How can a small helical protein hold a surface where aromatic rings lie among charged side chains and exposed backbone? It has to cover the rings while offering partners to the polar groups it takes out of water. The target posing this problem is a bacterial protein containing a PadR transcription regulator N-terminal domain, and the binder has 72 residues. All structures and mutation effects here are computed predictions, not measurements.

Target sequence: MNDSAISRDLIRGHIDTIILRVLLEGDNYGYEIMKSISSISQGRYELKEPSLYTSLKRLEAQGLIESYWGEDRSLGGRRKYYHVTPAGVEVYKANLAAWKLSREIIDVLIEKQEGFPS

Starting binder: SPETDALEARLKAAYKDKTMDEATKDAEYRKIYLELSALLKKYEAQGDEASAVQTFNVGEFLATEAAPPFLQ

The two are predicted to dock like this:
């Protein structure tokens, strides 16, 4: 349907890649990962806590990220930080390349060409 | 925040309770999750970043360490 927000079905397959992309800019914790995604999308996609946690657990189980506890307690106690492993960097690169190809193909297949009979 | 402190204490008590059956524990986790969600929205609306982060961190523990089925 159509508001300015992205379809959840269209983005679901890309959540892991999006989280890896955020973490490639630096280690971060779940609250800030969620806020970064909102900021990057200009509020057009809001990753909810359950989906965030599901993706983080999957990425860690696959060895693509690691978690550790931070030392700073000044902003609401200790934070669980996530770090992208070398394997995670390679998966991100592969997923990005695959997305770029898929985007070009899907655009051609879905978009009505100008001048086509209606 | 005192409200988040109380929810964290409830969560840790349920998490450590070896005598609580799984259905009762799941119901308690669901209640705590709903209250954490409401507090997070409140603190974000108030601009209370410290309380929002604290509240989110308690939810993260619930989802990743306690790992109840409804959050999987």
């Amino acid at each position: 349907m159509n508001d300015s927000a992205i379809s959840r079905d269209l983005i679901r397959g890309h959540i892991d890649t999006i989280i890896l992309r955020v973490l490639l800019e630096g280690d971060n914790y779940g609250y800030e990962i969620m806020k970064s995604i909102s900021s990057i999308s200009q509020g057009r996609y809001e990753l909810k806590e359950p989906s965030l946690y599901t993706s983080l657990k999957r990425l860690e189980a696959q060895g693509l990220i690691e978690s550790y506890w931070g030392e700073d307690r000044s902003l609401g106690g200790r934070r669980k930080y996530y770090h992208v492993t070398p394997a995670g960097v390679e998966v991100y690169k592969a997923n990005l390349a695959a997305w770029k190809l898929s985007r070009e193909i899907i655009d051609v297949l879905i978009e009505k060409q100008e001048g086509f009979p209606s | 925040s005192p409200e988040t402190d109380a929810l964290e204490a409830r969560l840790k008590a349920a998490y450590k309770d070896k005598t609580m059956d799984e259905a009762t524990k799941d119901a308690e986790y669901r209640k705590i999750y709903l209250e954490l969600s409401a507090l997070l929205k409140k603190y974000e609306a108030q601009g209370d970043e410290a309380s929002a982060v604290q509240t989110f961190n308690v939810g993260e523990f619930l989802a990743t360490e306690a790992a109840p089925p409804f959050l999987q």

Each step mutates the working design, the best binder so far.

Q: If the E49M variant were made, would it lose grip on the target?

A: No, its predicted grip stays about the same. Binder Glu49 in helix 3 sits near the like-charged target Glu32. Methionine removes that pairing and touches target Tyr31, but binder Ala52 loses contact with the same ring. The effects may cancel, and glutamate stays.

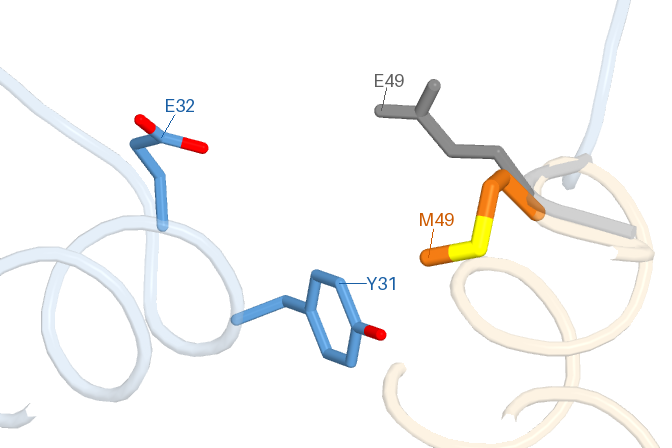
E49M, with the old side chain in gray, the new in orange, and target Tyr31 and Glu32 in blue. These views use one predicted model apiece and draw its polar contacts as dashes; only those that persist from model to model count as bonds in the text.

Q: Is Y33K something I'd regret ordering, binding-wise?

A: No, predicted binding improves, and Y33K joins the working design. Binder Tyr33 in helix 2 only grazes target Pro50, and lysine makes no lasting contact. The benefit may be indirect: binder Ser37 gains a hydrogen bond to target Glu49, and binder Glu49 no longer lies near target Glu32, although binder Thr64 leaves target Lys57.

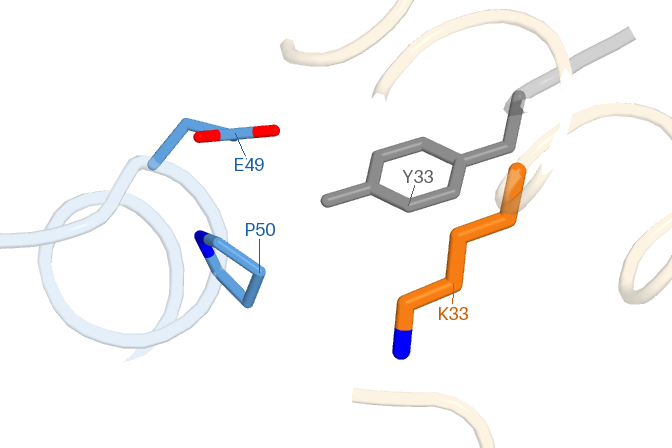
Y33K beside target Glu49 and Pro50.

Q: Should the S37R variant bind worse than the working design?

A: Yes, it is predicted to bind worse. In helix 2, arginine trades serine's hydrogen bond to target Glu49 for a salt bridge and also touches target Pro50. These seemingly favorable contacts do not explain the loss. Serine stays.

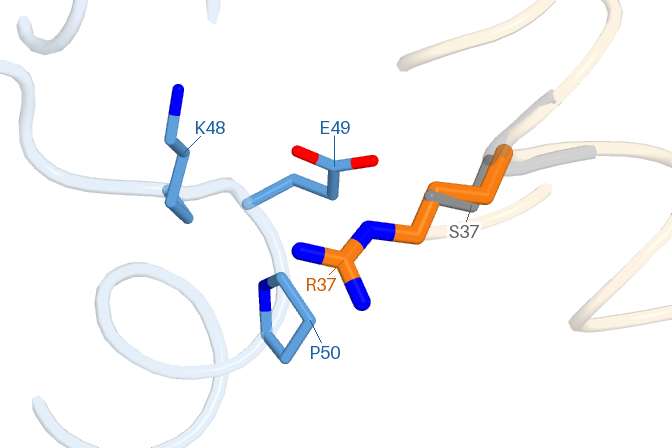
S37R beside target Lys48, Glu49 and Pro50.

Q: What does E60F do to affinity?

A: Predicted affinity decreases, so it is dropped. Binder Glu60 in helix 3 lies against target Tyr53 and Lys80 and hydrogen-bonds to target Tyr82. Phenylalanine cannot make that bond, a possible cause, though the variant cannot be placed reliably on the target.

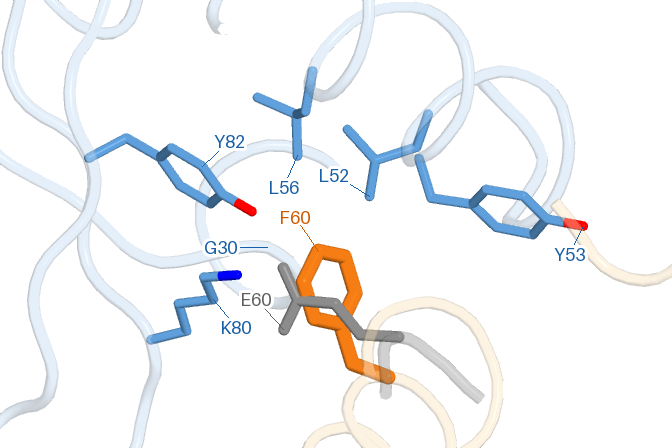
E60F among target Tyr53, Leu56, Lys80 and Tyr82.

Q: Would the E60Y variant lose grip on the target?

A: Yes, its predicted grip loosens greatly, and the binding geometry is again uncertain. A hydroxyl on a bulky, neutral ring is apparently no substitute for the flexible, charged glutamate, which stays.

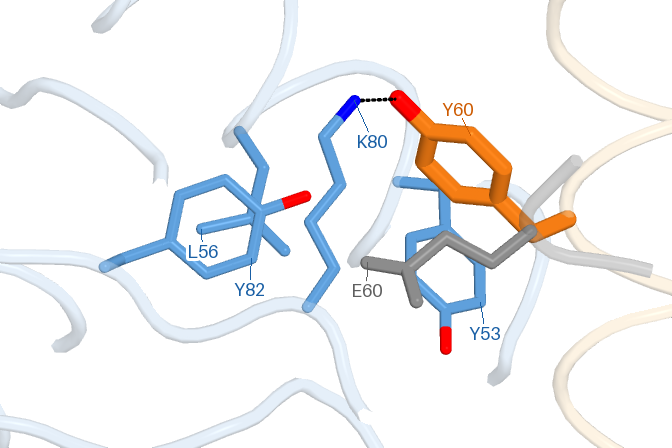
E60Y among target Tyr53, Leu56, Lys80 and Tyr82.

Q: Would I regret ordering N57V/A63M?

A: Probably; predicted binding gets worse, and the pair is set aside. In helix 3, binder Asn57 hydrogen-bonds to the backbone of target Gly76 and Arg78, while binder Ala63 rests on target Tyr53. Valine's side chain cannot form those bonds and methionine may crowd the ring, but no dependable complex emerges, and neither mutation can be blamed alone.

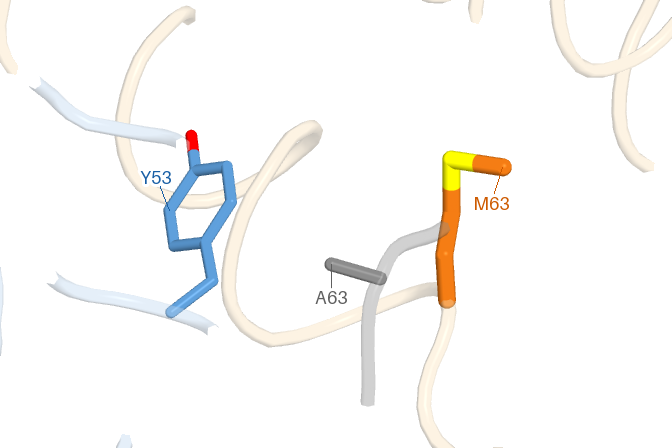
A63M beside target Tyr53, with the variant laid onto the earlier design's pose.

Q: Should P69A bind worse than the working design?

A: Yes, it is expected to bind worse, so proline stays. Binder Pro69, in the closing loop, just brushes target Lys57. Alanine has no stable contact, binder Gln72 slips off that lysine, and binder Glu49 again nears target Glu32. Proline's rigidity may help position the tail.

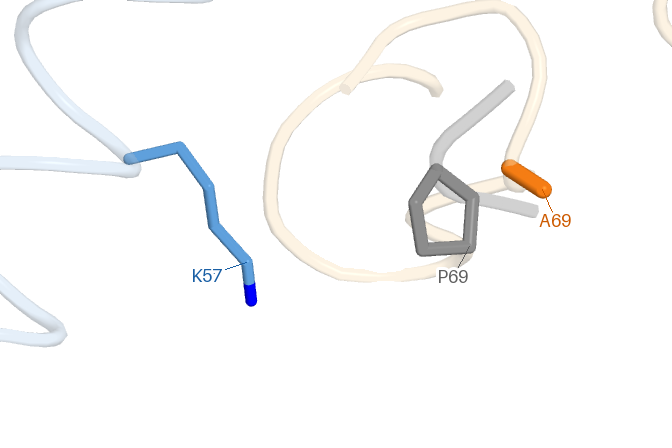
P69A beside target Lys57.

Q: How does K33F/E44D affect affinity?

A: Predicted affinity increases, and both helix 2 mutations are carried forward. Binder Phe33 settles against target Pro50, where lysine has no lasting partner. Binder Asp44 keeps glutamate's hydrogen bond to target Tyr31 and salt bridge to target Lys35, and binder Leu40 now reaches that tyrosine too. An aromatic ring against proline plausibly helps, but this step cannot divide the credit.

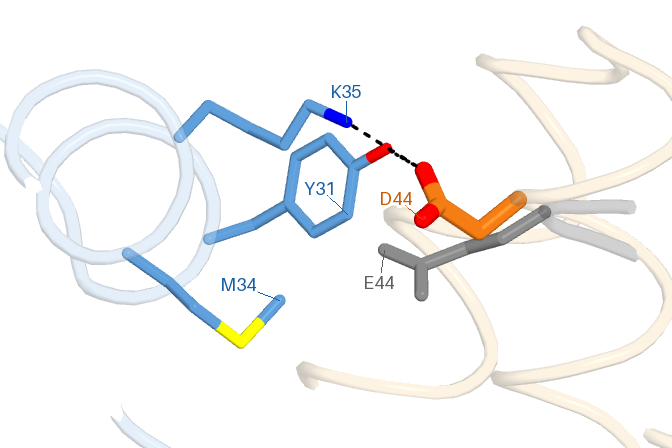
E44D beside target Tyr31, Met34 and Lys35.

Q: If Q54V were made, would the binder lose grip?

A: No, its modelled grip is about the same, and glutamine stays. Binder Gln54 in helix 3 skims target Gly76. Valine sits more snugly there, apparently adding too little to matter.

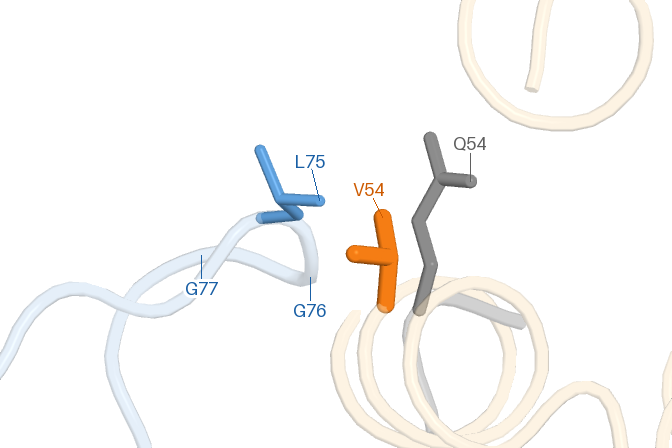
Q54V beside target Leu75, Gly76 and Gly77.

Q: Is E60W/Q72K an order I'd regret?

A: Probably; predicted binding gets much worse, and neither is kept. Binder Trp60 touches target Tyr53 and Leu56 but lacks glutamate's hydrogen bond to target Tyr82. At the binder's tip, Lys72 gives up glutamine's bond to target Lys57 and only grazes target Thr54. Either loss could contribute.

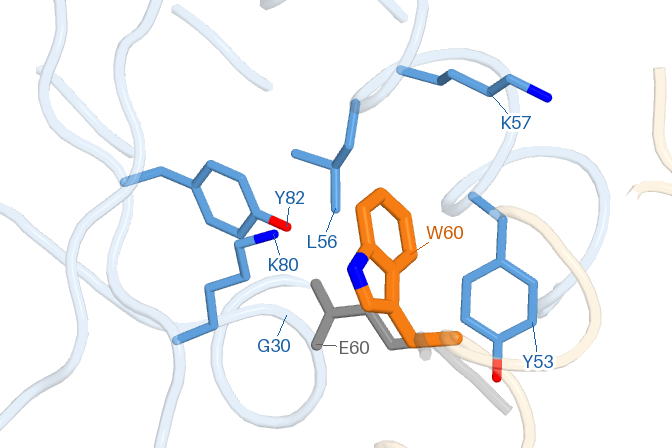
E60W among target Tyr53, Leu56, Lys80 and Tyr82.

Q: Should the V53E variant bind worse than the working design?

A: No, it is predicted to bind far better, and it becomes the working design. Binder Val53 in helix 3 leans on target Tyr29 and Tyr31. Glutamate keeps the latter contact and adds a salt bridge to target Arg79. In helix 1, binder Glu8 also gains hydrogen bonds to the backbone of target Leu75 and Gly76. These gains seem to outweigh binder Asp44 losing its links to target Tyr31 and Lys35.

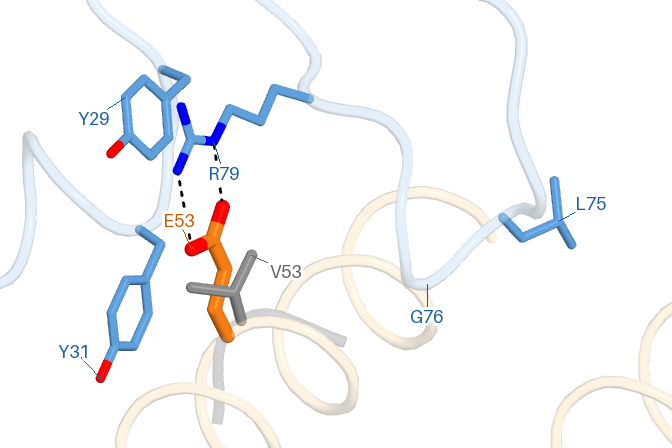
V53E among target Tyr29, Tyr31 and Arg79.

Q: What does A52W/V58M do to affinity?

A: Predicted affinity falls sharply, and this helix 3 pair is dropped. Binder Ala52 touches target Tyr31, and tryptophan extends to target Met34 and Glu49 as well. Binder Met58 loses valine's faint contact with target Leu75 and Gly76, and binder Glu8 lets go of both. Added bulk may shift the binder, though the mutations are not tested separately.

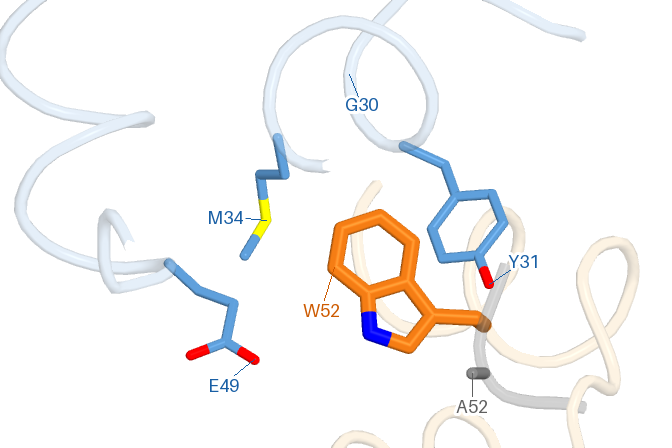
A52W among target Tyr31, Met34 and Glu49.

Q: Would the E65Y/L71D variant lose grip?

A: Yes, its computed grip loosens, so neither is kept. In helix 3, binder Tyr65 still meets target Trp69 but replaces glutamate's salt bridge to target Lys80 with simple contact. In the tail, binder Asp71 loses the backbone hydrogen bond that leucine makes to target Lys57. Either may be responsible.

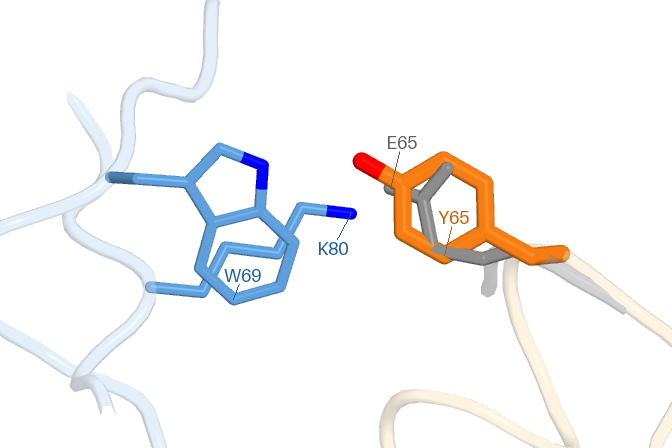
E65Y beside target Trp69 and Lys80.

Q: Would I regret ordering E60V?

A: Probably; predicted binding gets much worse, and glutamate stays. Valine still touches target Tyr53 and Lys80 but loses the hydrogen bond to target Tyr82, and backbone bonds to target Tyr53 and Arg78 also disappear. Small and large replacements both fare poorly, suggesting that the carboxylate itself matters.

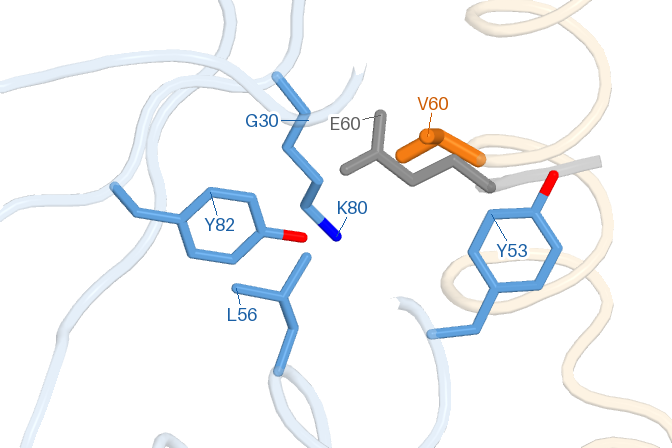
E60V among target Tyr53, Lys80 and Tyr82.

Q: Should E65K bind worse than the working design?

A: Yes, weaker binding is predicted, and it is dropped. Reversing the charge removes the salt bridge to target Lys80 and the contact with target Trp69, while binder Glu8 releases target Leu75 and Gly76. An acid seems the better neighbor for the target's lysine.

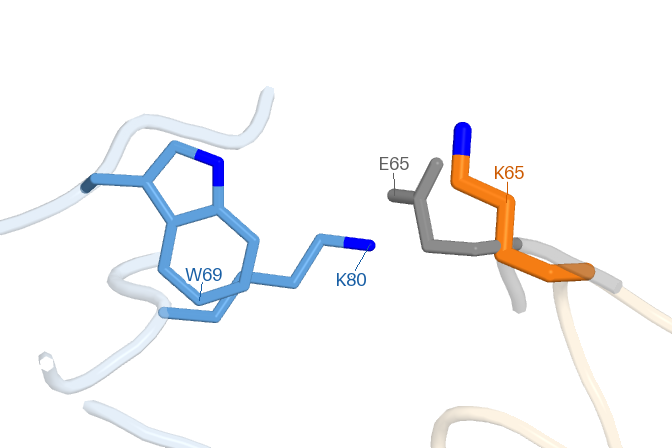
E65K beside target Trp69 and Lys80.

Q: How does A52S affect affinity?

A: Predicted affinity drops steeply, so alanine stays. The methyl of binder Ala52 rests on target Tyr31, where a hydroxyl might be costly to bury. Without a trustworthy structure for the variant, that remains a guess.

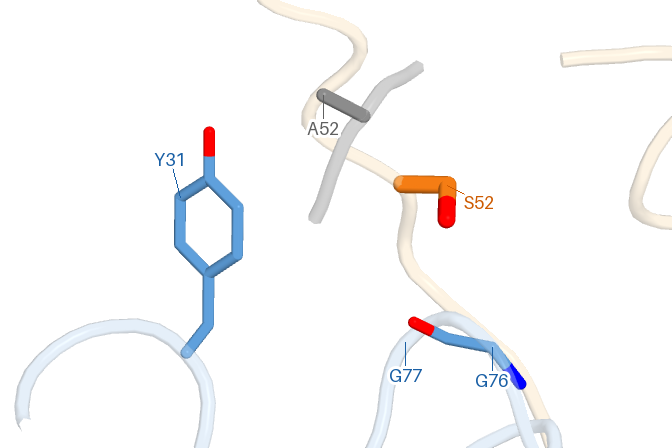
A52S with target Tyr31, Gly76 and Gly77, the variant laid onto the earlier design's pose.

Q: If N57W were made, would the binder lose grip?

A: Yes, its predicted grip loosens greatly, and asparagine stays. Tryptophan reaches target Trp69 but forfeits the hydrogen bonds to the backbone of target Gly76 and Arg78, and binder Glu8 loses its bonds to the target backbone too. Ring contact apparently cannot replace them.

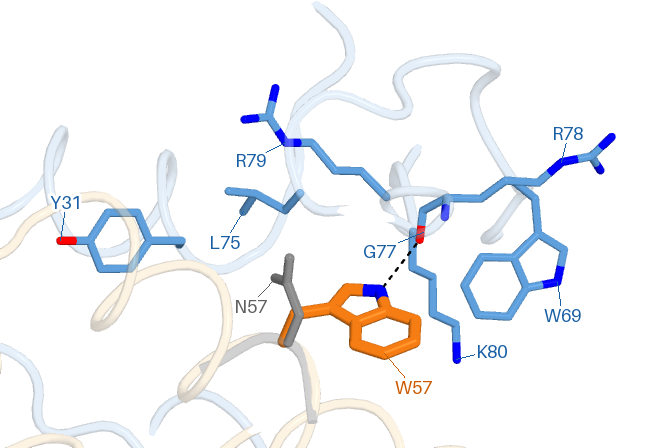
N57W among target Trp69, Leu75 and Arg78.

The best design overall carries Y33F/E44D/V53E relative to the start. It is predicted to bind far better, with a confidently modelled interface.

Final binder: SPETDALEARLKAAYKDKTMDEATKDAEYRKIFLELSALLKKYDAQGDEASAEQTFNVGEFLATEAAPPFLQ

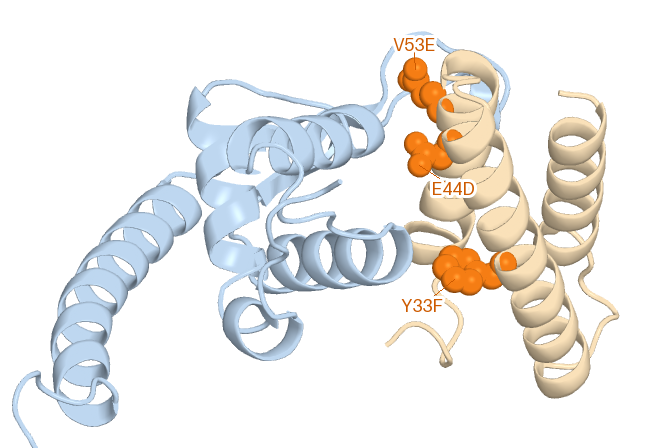
The final complex, with the target pale blue, the binder pale orange and the side chains that differ from the start as orange spheres.

The predictions favor an interface built on binder helix 3, with well-placed acids: binder Glu53 for target Arg79, binder Glu60 for target Tyr82, and binder Glu65 for target Lys80. They also favor binder Asn57 bonding to the target backbone, as binder Glu8 does nearby, and a small nonpolar binder Ala52 against target Tyr31. Binder Phe56, never mutated, nestles among target Tyr31, Met34, Leu52 and Tyr53. Elsewhere on the binder, Ser37 and Pro69 are worth keeping, while Phe33 and Asp44 are supported only as a pair. The predictions argue against trading the hydrogen bonds of binder Asn57 or Glu60 for hydrophobic contact, placing a positive charge at binder position 37 or 65, or making binder position 52 polar.